# Reshaping a nanobody's interface with an Sm domain

The surface covered by this nanobody was a stretch of β-strands on an Sm domain-containing protein from Candidatus Scalindua sp. Valine, isoleucine and leucine side chains formed a hydrophobic patch there, bordered by polar residues and the acidic end of the chain. All structures described here were computer models, and all effects on binding were predicted from them, not measured.

Target sequence: MIESKARDFMNEMIGKAVNVVLRNGVAYHGKLKAFDIHTNIVLEDCEEVNRGKRRKLNVVFIVGRNLEICLLDE

Starting nanobody: QVQLQESGGGLVQPGGSLRLSCAASGSIGSKDGVGWYRQAPGKQREPVAISPTVSKTEYAEPVKGRFTISRDNAQNKVYLQMNSLKPEDTAVYYCWLFETRLLSLSWGQGTQVTVSS

Backbone model:
Amino acid sequence: MIESKARDFMNEMIGKAVNVVLRNGVAYHGKLKAFDIHTNIVLEDCEEVNRGKRRKLNVVFIVGRNLEICLLDE
Amino acid sequence: QVQLQESGGGLVQPGGSLRLSCAASGSIGSKDGVGWYRQAPGKQREPVAISPTVSKTEYAEPVKGRFTISRDNAQNKVYLQMNSLKPEDTAVYYCWLFETRLLSLSWGQGTQVTVSS
């Protein structure tokens, strides 16, 4: 299911804001800059929320196996 | 943090229907995400249905056309209507709420759905 069809869908999300929650509960809001076939992603202009603590990050690399939820923020 | 409680699970014959409800202790905003995941014995949790915003829905391929997610933000409830149930749908079903303003994900306790003759 993650073949060319899913890759085409992710390409259309490039440059758009997303909300990402990792399996460990850490959340990110940022702009989707890049992804690969393993659902590793790069976000830019991010805000991270970790156990209620917020910080800003310019670029974040997220390993796909750590993803729980990824939502387009429209 | 908002608390979530599922209800409506149970035992049903193949081809039957169930409606799951998820009650939130706080407000569900129009930009908040809600959804349902399920976990069958020995398997990882998998998505079932997602409503990323009040106006949008997406479904996992195995449930398309059979399951419908809906929400009533005025009543702080999320629903999953499950029709044409199959033994493969047997799992614990969890609702979740993503509060977009807070970047916070909350999970319910789960409700068991068993589809068996």
């Amino acid at each position: 299911m993650i073949e060319s069809k899913a890759r085409d869908f992710m390409n259309e999300m490039i440059g758009k804001a997303v909300n990402v929650v990792l399996r460990n509960g850490v959340a990110y809001h940022g702009k989707l800059k890049a992804f690969d076939i393993h659902t590793n992603i790069v976000l830019e202009d991010c805000e991270e929320v970790n156990r209620g603590k917020r910080r800003k990050l310019n670029v974040v690399f997220i390993v796909g196996r750590n993803l729980e939820i990824c939502l387009l923020d429209e | 943090q908002v608390q979530l409680q599922e209800s409506g699970g149970g035992l049903v014959q193949p081809g039957g229907s169930l409606r799951l409800s998820c009650a939130a202790s706080g407000s569900i905003g129009s930009k908040d995400g809600v959804g349902w995941y399920r976990q069958a014995p020995g398997k990882q949790r998998e998505p079932v249905a997602i409503s990323p915003t009040v106006s949008k829905t997406e479904y996992a391929e195995p449930v398309k056309g059979r399951f419908t997610i809906s929400r009533d933000n005025a009543q702080n409830k999320v629903y999953l209507q499950m029709n044409s149930l199959k033994p493969e749908d047997t799992a614990v079903y969890y609702c979740w709420l993503f509060e977009t303003r807070l970047l916070s994900l909350s999970w319910g306790q789960g409700t068991q759905v068993t589809v068996s003759s």

Residues are numbered sequentially along each chain, not by an antibody scheme. At the start, the binder's CDR3 residues W96, F98 and L105 covered target V21, I69 and L71, while its framework residues Y37, R45 and W107 met target E68. Each candidate was made from, and compared with, the best design so far, called the reference.

## T100->K/L103->M

In CDR3, T100 only grazed target N19 and D73, while L103 rested against target N19, H29 and V49. The predicted effect of mutating them to lysine and methionine was strongly positive, and this candidate became the reference.

K100 formed hydrogen bonds to target N19 and H29 and a salt bridge to D73. M103 kept leucine's partners and added target A27 and Y28. Binder L105 gained packing against target E68, whose backbone lost its hydrogen bond to binder Y37. Longer side chains probably reached more of the surface, though the comparison could not separate their contributions.

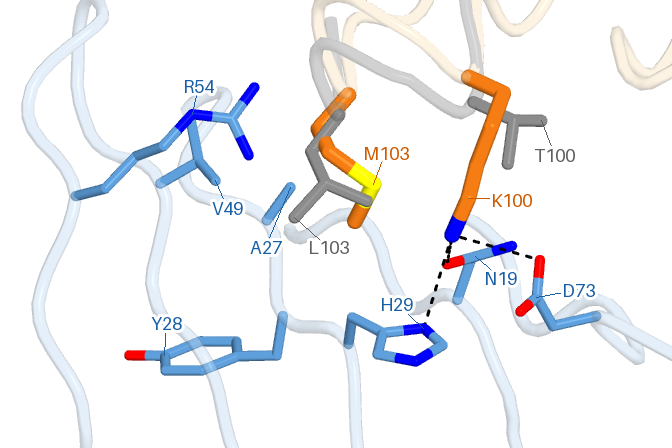
L103->M and T100->K, with old side chains in gray, new ones in orange, and target residues including N19, A27, H29 and D73 in blue. Each close-up shows one of several predicted models, with close polar atoms joined by dashes; some don't hold up in repeat predictions, and the text doesn't count them.

## Y59->D/L102->M

Y59 in CDR2 lightly brushed target I2, as L102 in CDR3 did target V49 and R54. Aspartate and methionine in their places were predicted to be neutral, so the reference stayed.

D59 had no lasting contact, and M102 just reached target V49. At target E68, binder Y37 regained its backbone hydrogen bond while binder R45 lost its salt bridge. Both mutated positions were probably too peripheral for these changes to matter.

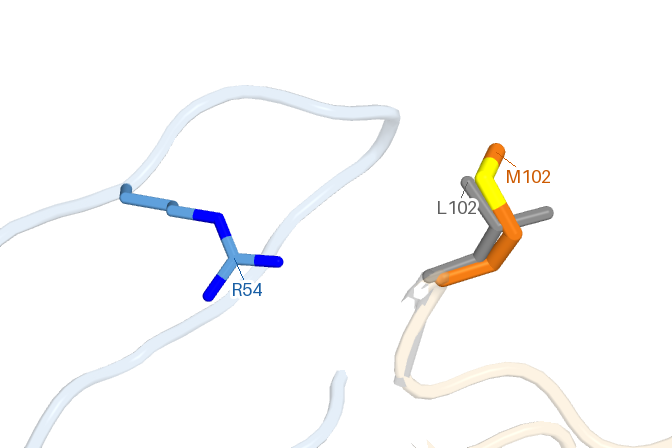
L102->M beside target R54.

## Y59->R/F98->I

This candidate put arginine at Y59, on the fringe of target I2, and isoleucine at F98, which lay against target N19, V21 and L71. Predicted affinity decreased sharply.

No reliable binding pose emerged, so new contacts could not be read. A shorter, branched side chain may have failed to cover the area under the ring, although the added charge could also have contributed.

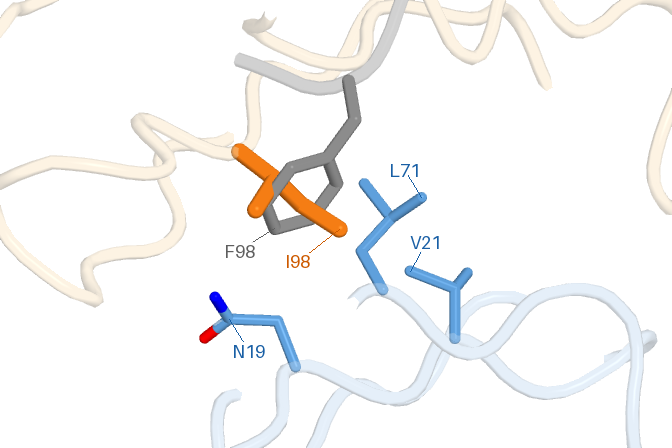
F98->I with target N19, V21 and L71.

## P52->Y/F98->L

Tyrosine replaced P52, a CDR2 residue in faint contact with target L72, and leucine replaced the F98 ring over target N19, V21 and L71. The pair was predicted to be strongly deleterious.

The complex could not be modelled with confidence. Leucine is hydrophobic but lacks a flat aromatic face, and removing a proline can alter a loop's shape; either could have been responsible.

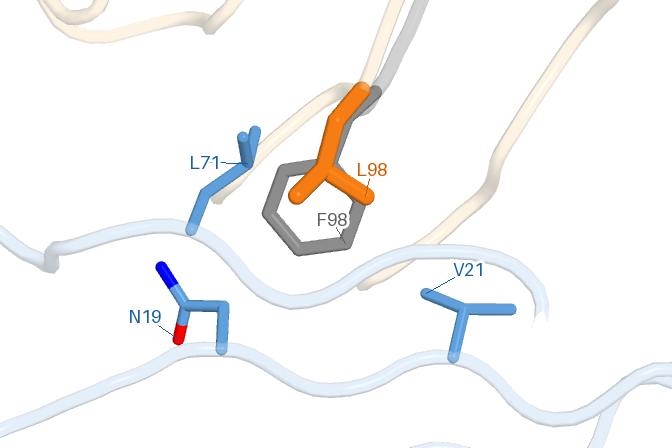
F98->L with target N19, V21 and L71.

## W96->V/M103->F

W96, which covered target I69 and L71, shrank to valine. M103, stretched along target N19, A27, Y28, H29 and V49, became phenylalanine. The predicted effect was negative.

V96 retained only target I69, and F103 exchanged target N19 and Y28 for R54. The nanobody shifted, bringing its Y37, E46 and P47 to target I69, K5 and F9, respectively. These framework contacts apparently did not make up for the lost CDR3 packing.

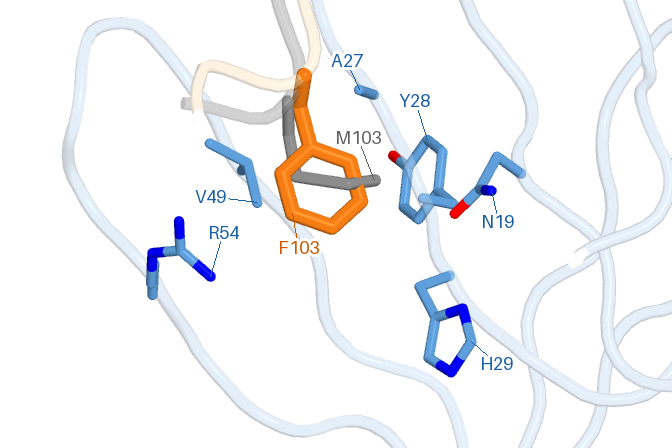
M103->F among target N19, A27, Y28, H29, V49 and R54.

## Y59->F/F98->W

Both mutations kept an aromatic ring: Y59, just touching target I2, lost its hydroxyl, and F98, seated on target N19, V21 and L71, grew to tryptophan. There was a large decrease in predicted affinity.

F59 remained marginal, while W98 kept the old partners and added target A27. However, binder K100 lost its hydrogen bonds to target N19 and H29, and binder M103 came away from N19. The bigger ring may have gained its contact by crowding its neighbours.

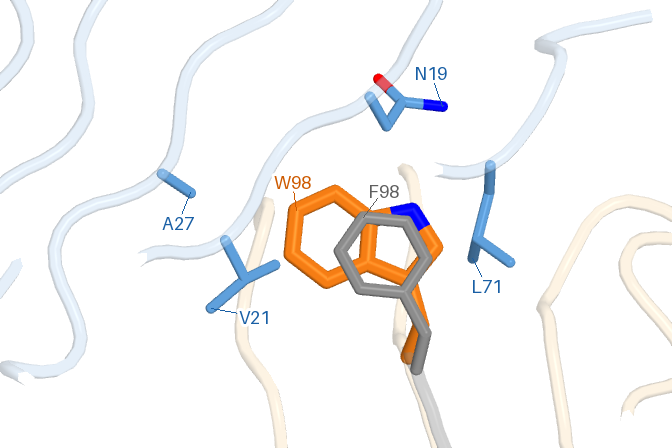
F98->W with target N19, V21, A27 and L71.

## T53->H/K56->L

In CDR2, T53 had no stable partner, and K56 donated a hydrogen bond to the backbone of target E74. Histidine and leucine at these positions were predicted to be beneficial, and both were carried forward.

H53 skimmed target L72 and E74, and L56 skimmed L72. Such light contacts, gained at the cost of a hydrogen bond, did not clearly explain the improvement.

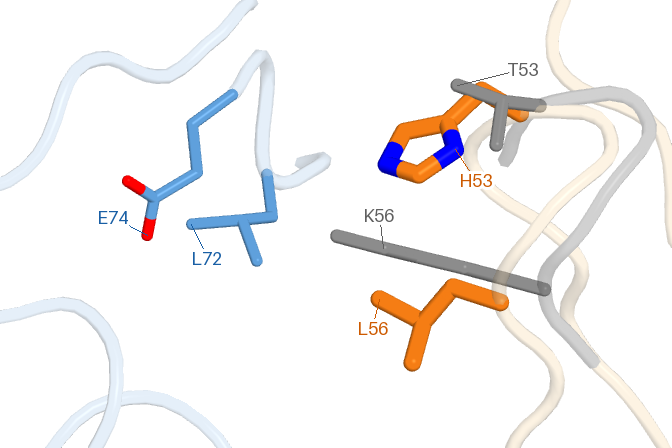
K56->L and T53->H near target L72 and E74.

## F98->R/L105->I

Arginine took the place of F98, which touched target N19, V21 and L71, and isoleucine that of L105, which touched target V21, E68 and I69. The predicted effect was strongly negative.

Modelling gave no dependable placement for the nanobody. A charge over hydrophobic target V21 and L71 would probably be costly to bury, and isoleucine's different branching may have fitted poorly too.

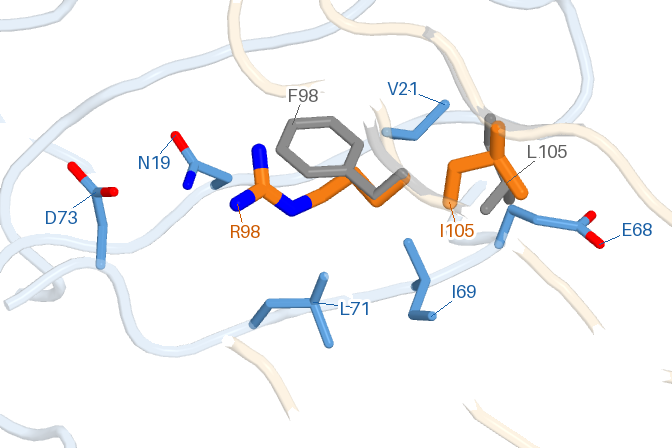
F98->R and L105->I laid onto the reference pose, with target residues including N19, V21, E68, I69 and L71.

## M103->L/L105->D

M103, then against target N19, A27, H29 and V49, returned to leucine, while L105, against target V21, E68 and I69, became aspartate. Predicted affinity decreased greatly.

The binding geometry was left uncertain. Aspartate would have removed hydrophobic packing and set a negative charge beside target E68, a plausible but untested cause.

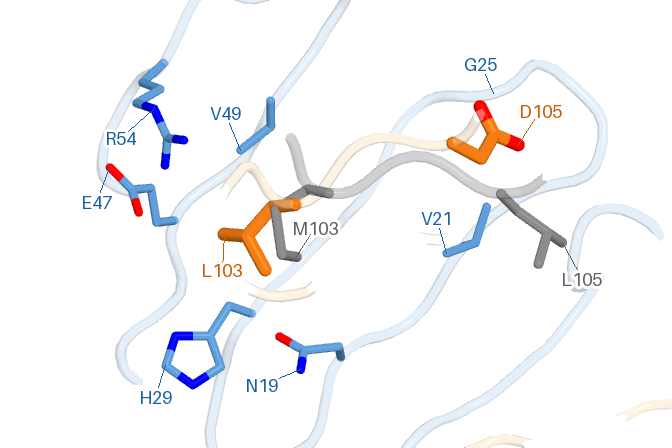
M103->L and L105->D with target residues including N19, V21, H29 and V49.

## F98->I/L102->F

Here the ring of F98, on target N19, V21 and L71, gave way to isoleucine, and L102, at the edge of target V49, became phenylalanine. This combination was predicted to be highly deleterious.

No trustworthy pose was found. F98->I had now fared badly with different partner mutations, suggesting that loss of the ring was the shared problem.

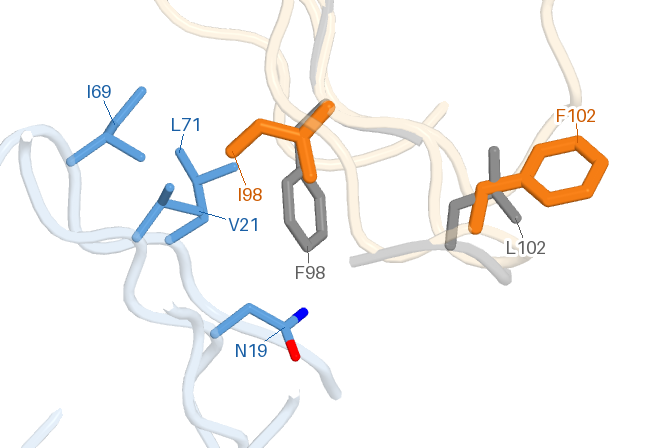
F98->I and L102->F laid onto the reference pose, with target N19, V21, I69 and L71.

## I50->L/E58->G

In CDR2, I50 made glancing contact with target L71, while E58 leaned on target F9, close to the like charge of target E12. With leucine and glycine substituted, predicted affinity decreased.

Neither new residue held a steady contact. Any relief from charge repulsion was apparently outweighed, perhaps by lost packing or by glycine's added flexibility.

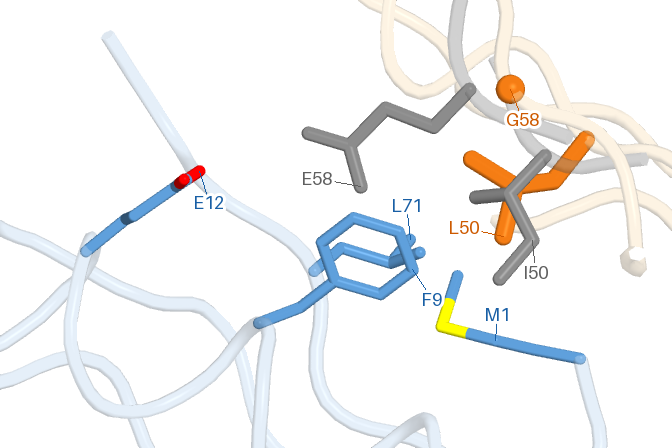
E58->G and I50->L with target M1, F9, E12 and L71.

## G29->L/F98->Y

G29 in CDR1, which had no persistent target contact, became leucine, and F98, over target N19, V21 and L71, gained a hydroxyl. The mutations were predicted to be deleterious.

L29 found no partner. Y98 preserved the ring's packing and hydrogen-bonded to target N19, but binder K100 lost its bonds to target N19 and H29, and binder M103 lost N19. Tryptophan had been accompanied by the same losses, suggesting little spare room around this ring.

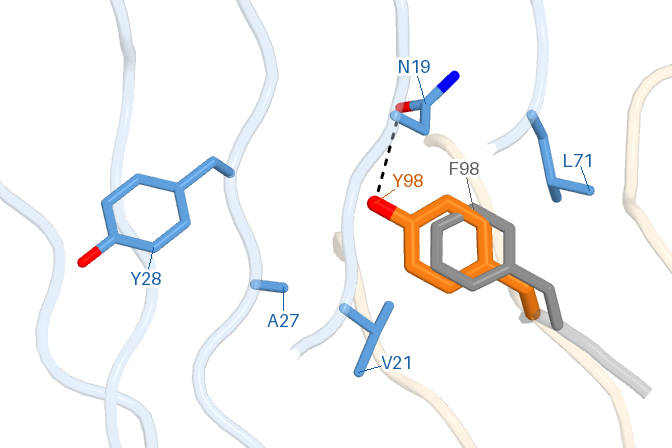
F98->Y with target N19, V21, A27, Y28 and L71.

## L56->I/L105->F

L56, which grazed target L72, was changed to isoleucine, and L105, nestled against target V21, E68 and I69, to phenylalanine. A strongly negative effect was predicted.

The models offered no convincing complex to inspect. A broad, rigid ring may not have fitted at position 105, though a cost from the CDR2 mutation could not be excluded.

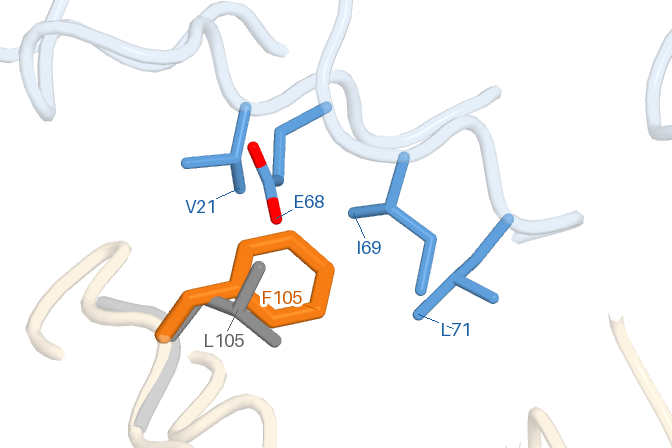
L105->F laid onto the reference pose, with target V21, E68, I69 and L71.

## L102->E/L105->R

Charged residues replaced two CDR3 leucines: L102, which scarcely reached target V49, and L105, which lay on target V21, E68 and I69. Predicted affinity increased, making this candidate the reference.

E102 only brushed target V49 and R54. R105 still packed against target V21 and E68, and added a salt bridge to E68 and a hydrogen bond to the target R23 backbone. Arginine plausibly suited this boundary because its hydrocarbon stem could pack while its charged tip met polar partners.

The pose also shifted. Binder I50 settled on target I69, and binder W96 traded packing on target L71 for a hydrogen bond to E68, while binder K100 lost its bond to target N19. The like-charge pairing of binder E58 with target E12 disappeared, and another arose between binder K64 and target K5. The gain may have reflected this whole rearrangement.

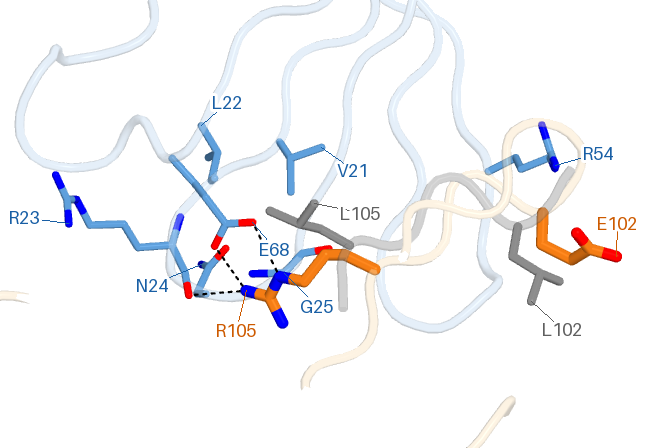
L105->R and L102->E with target residues including V21, R23, R54 and E68.

## Y59->W/K100->N

Y59, still barely in reach of target I2, became tryptophan, and K100, salt-bridged to target D73, became asparagine. The candidate showed a steep decrease in predicted affinity.

Its pose could not be established. Short, neutral asparagine could not have preserved the salt bridge, which may explain the loss, as might the extra bulk at position 59.

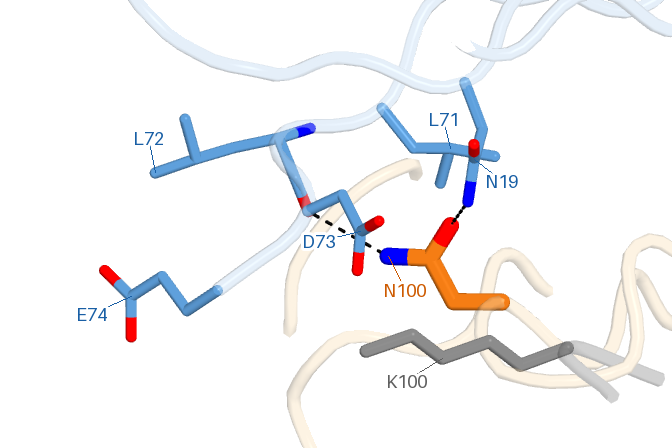
K100->N with target N19, L71, L72, D73 and E74.

## I50->W/E102->Y

Large aromatics replaced I50, which pressed on target I69, and E102, which sat loosely by target V49 and R54. They were predicted to be severely deleterious.

Without a credible pose, the cause remained open. Tryptophan may have been too large for the space that isoleucine occupied against the target strand.

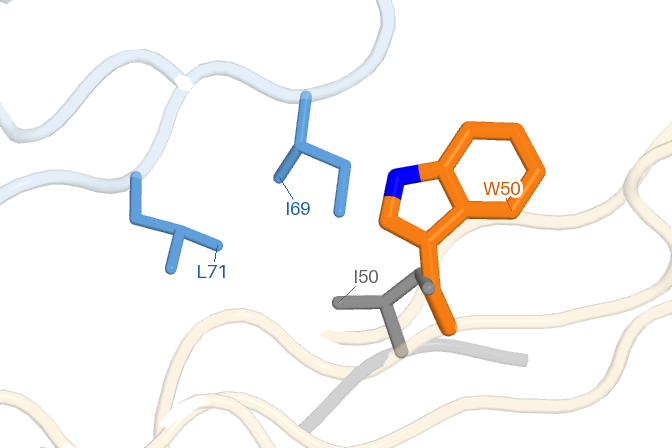
I50->W with target I69 and L71.

## F98->Y/R105->L

F98, now on target N19 and V21, became tyrosine. R105, which engaged target V21, E68 and the R23 backbone, reverted to leucine. The predicted effect was large and negative.

Y98 hydrogen-bonded to target N19, and both it and binder W96 reached target L71. L105 packed on target V21, E68 and I69 but lacked arginine's polar bonds. Binder W96 lost its bond to target E68, while binder I50 and M103 left target I69 and N19, respectively. The recovered packing seemingly could not offset these losses.

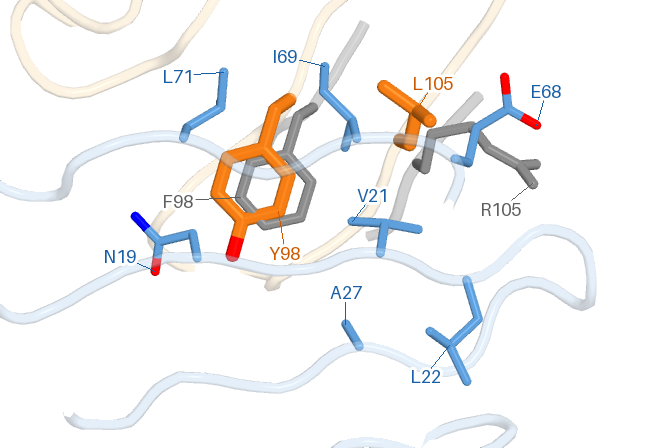
R105->L and F98->Y with target residues including N19, V21, E68, I69 and L71.

## E102->L/M103->L

The original leucines were restored at E102, loosely beside target V49 and R54, and M103, which spanned target N19, A27, Y28, H29 and V49. Predicted affinity was essentially unchanged, and the reference was kept.

L102 stayed peripheral, and L103 packed only on target H29 and V49. Binder R105 gained a hydrogen bond to the target L22 backbone, and binder K64 moved away from target K5. Either E102 and M103 mattered little here, or these adjustments compensated for their removal.

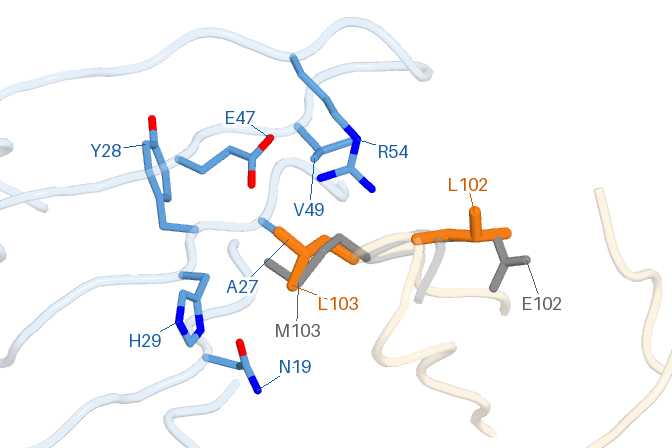
M103->L and E102->L with target residues including N19, A27, H29, V49 and R54.

## H53->K/F98->M

H53, hydrogen-bonded to target E74 in this reference, was mutated to lysine, and F98, resting on target N19 and V21, to methionine. Together they were predicted to be strongly deleterious.

No well-defined complex resulted. Flexible methionine may have been a poor substitute for a rigid ring, though losing the histidine could also have mattered.

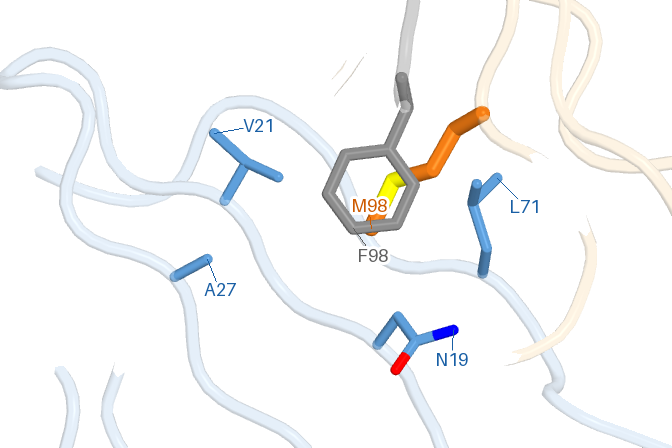
F98->M with target N19, V21, A27 and L71.

## The resulting nanobody

The best design carried T53->H/K56->L/T100->K/L102->E/L103->M/L105->R. Its interface was modelled with confidence, and its predicted affinity was greatly increased over the start.

Final sequence: QVQLQESGGGLVQPGGSLRLSCAASGSIGSKDGVGWYRQAPGKQREPVAISPHVSLTEYAEPVKGRFTISRDNAQNKVYLQMNSLKPEDTAVYYCWLFEKREMSRSWGQGTQVTVSS

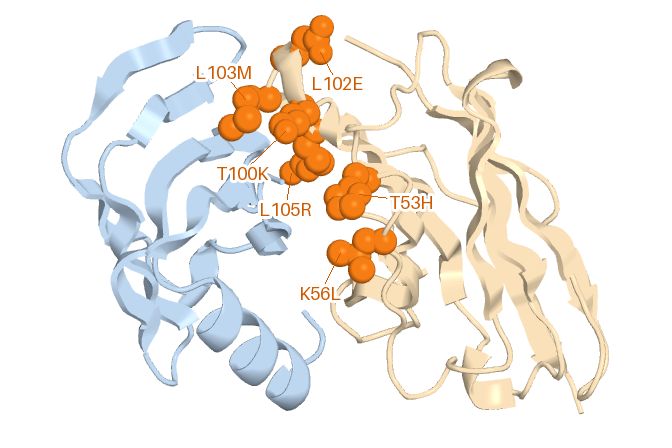
The whole final complex, with the target in pale blue, the binder in pale orange and side chains that differ from the start as orange spheres.

## What this target asked of a binder

Because mutations came in pairs, preferences at single positions remained inferences. The predictions favored a hydrophobic centre, with binder F98 on target N19 and V21, and binder W96 and I50 on target I69. Every candidate that replaced F98 fared worse, whether the substitute was aliphatic, charged or a larger aromatic.

Around that centre, they favored long, positive side chains facing the target's acids: K100 at target D73, and R105 at target E68 and the R23 backbone. In CDR2, they preferred the H53 and L56 pair near the target's C-terminus. Binder position 103 accepted methionine or leucine, and peripheral position 102 accepted leucine, methionine or glutamate.

The predictions argued against candidates that shrank W96, replaced I50, shortened K100, or put aspartate, isoleucine or phenylalanine at binder position 105. They also disfavored extra contacts at position 98 that came at the expense of its neighbours' hold on target N19.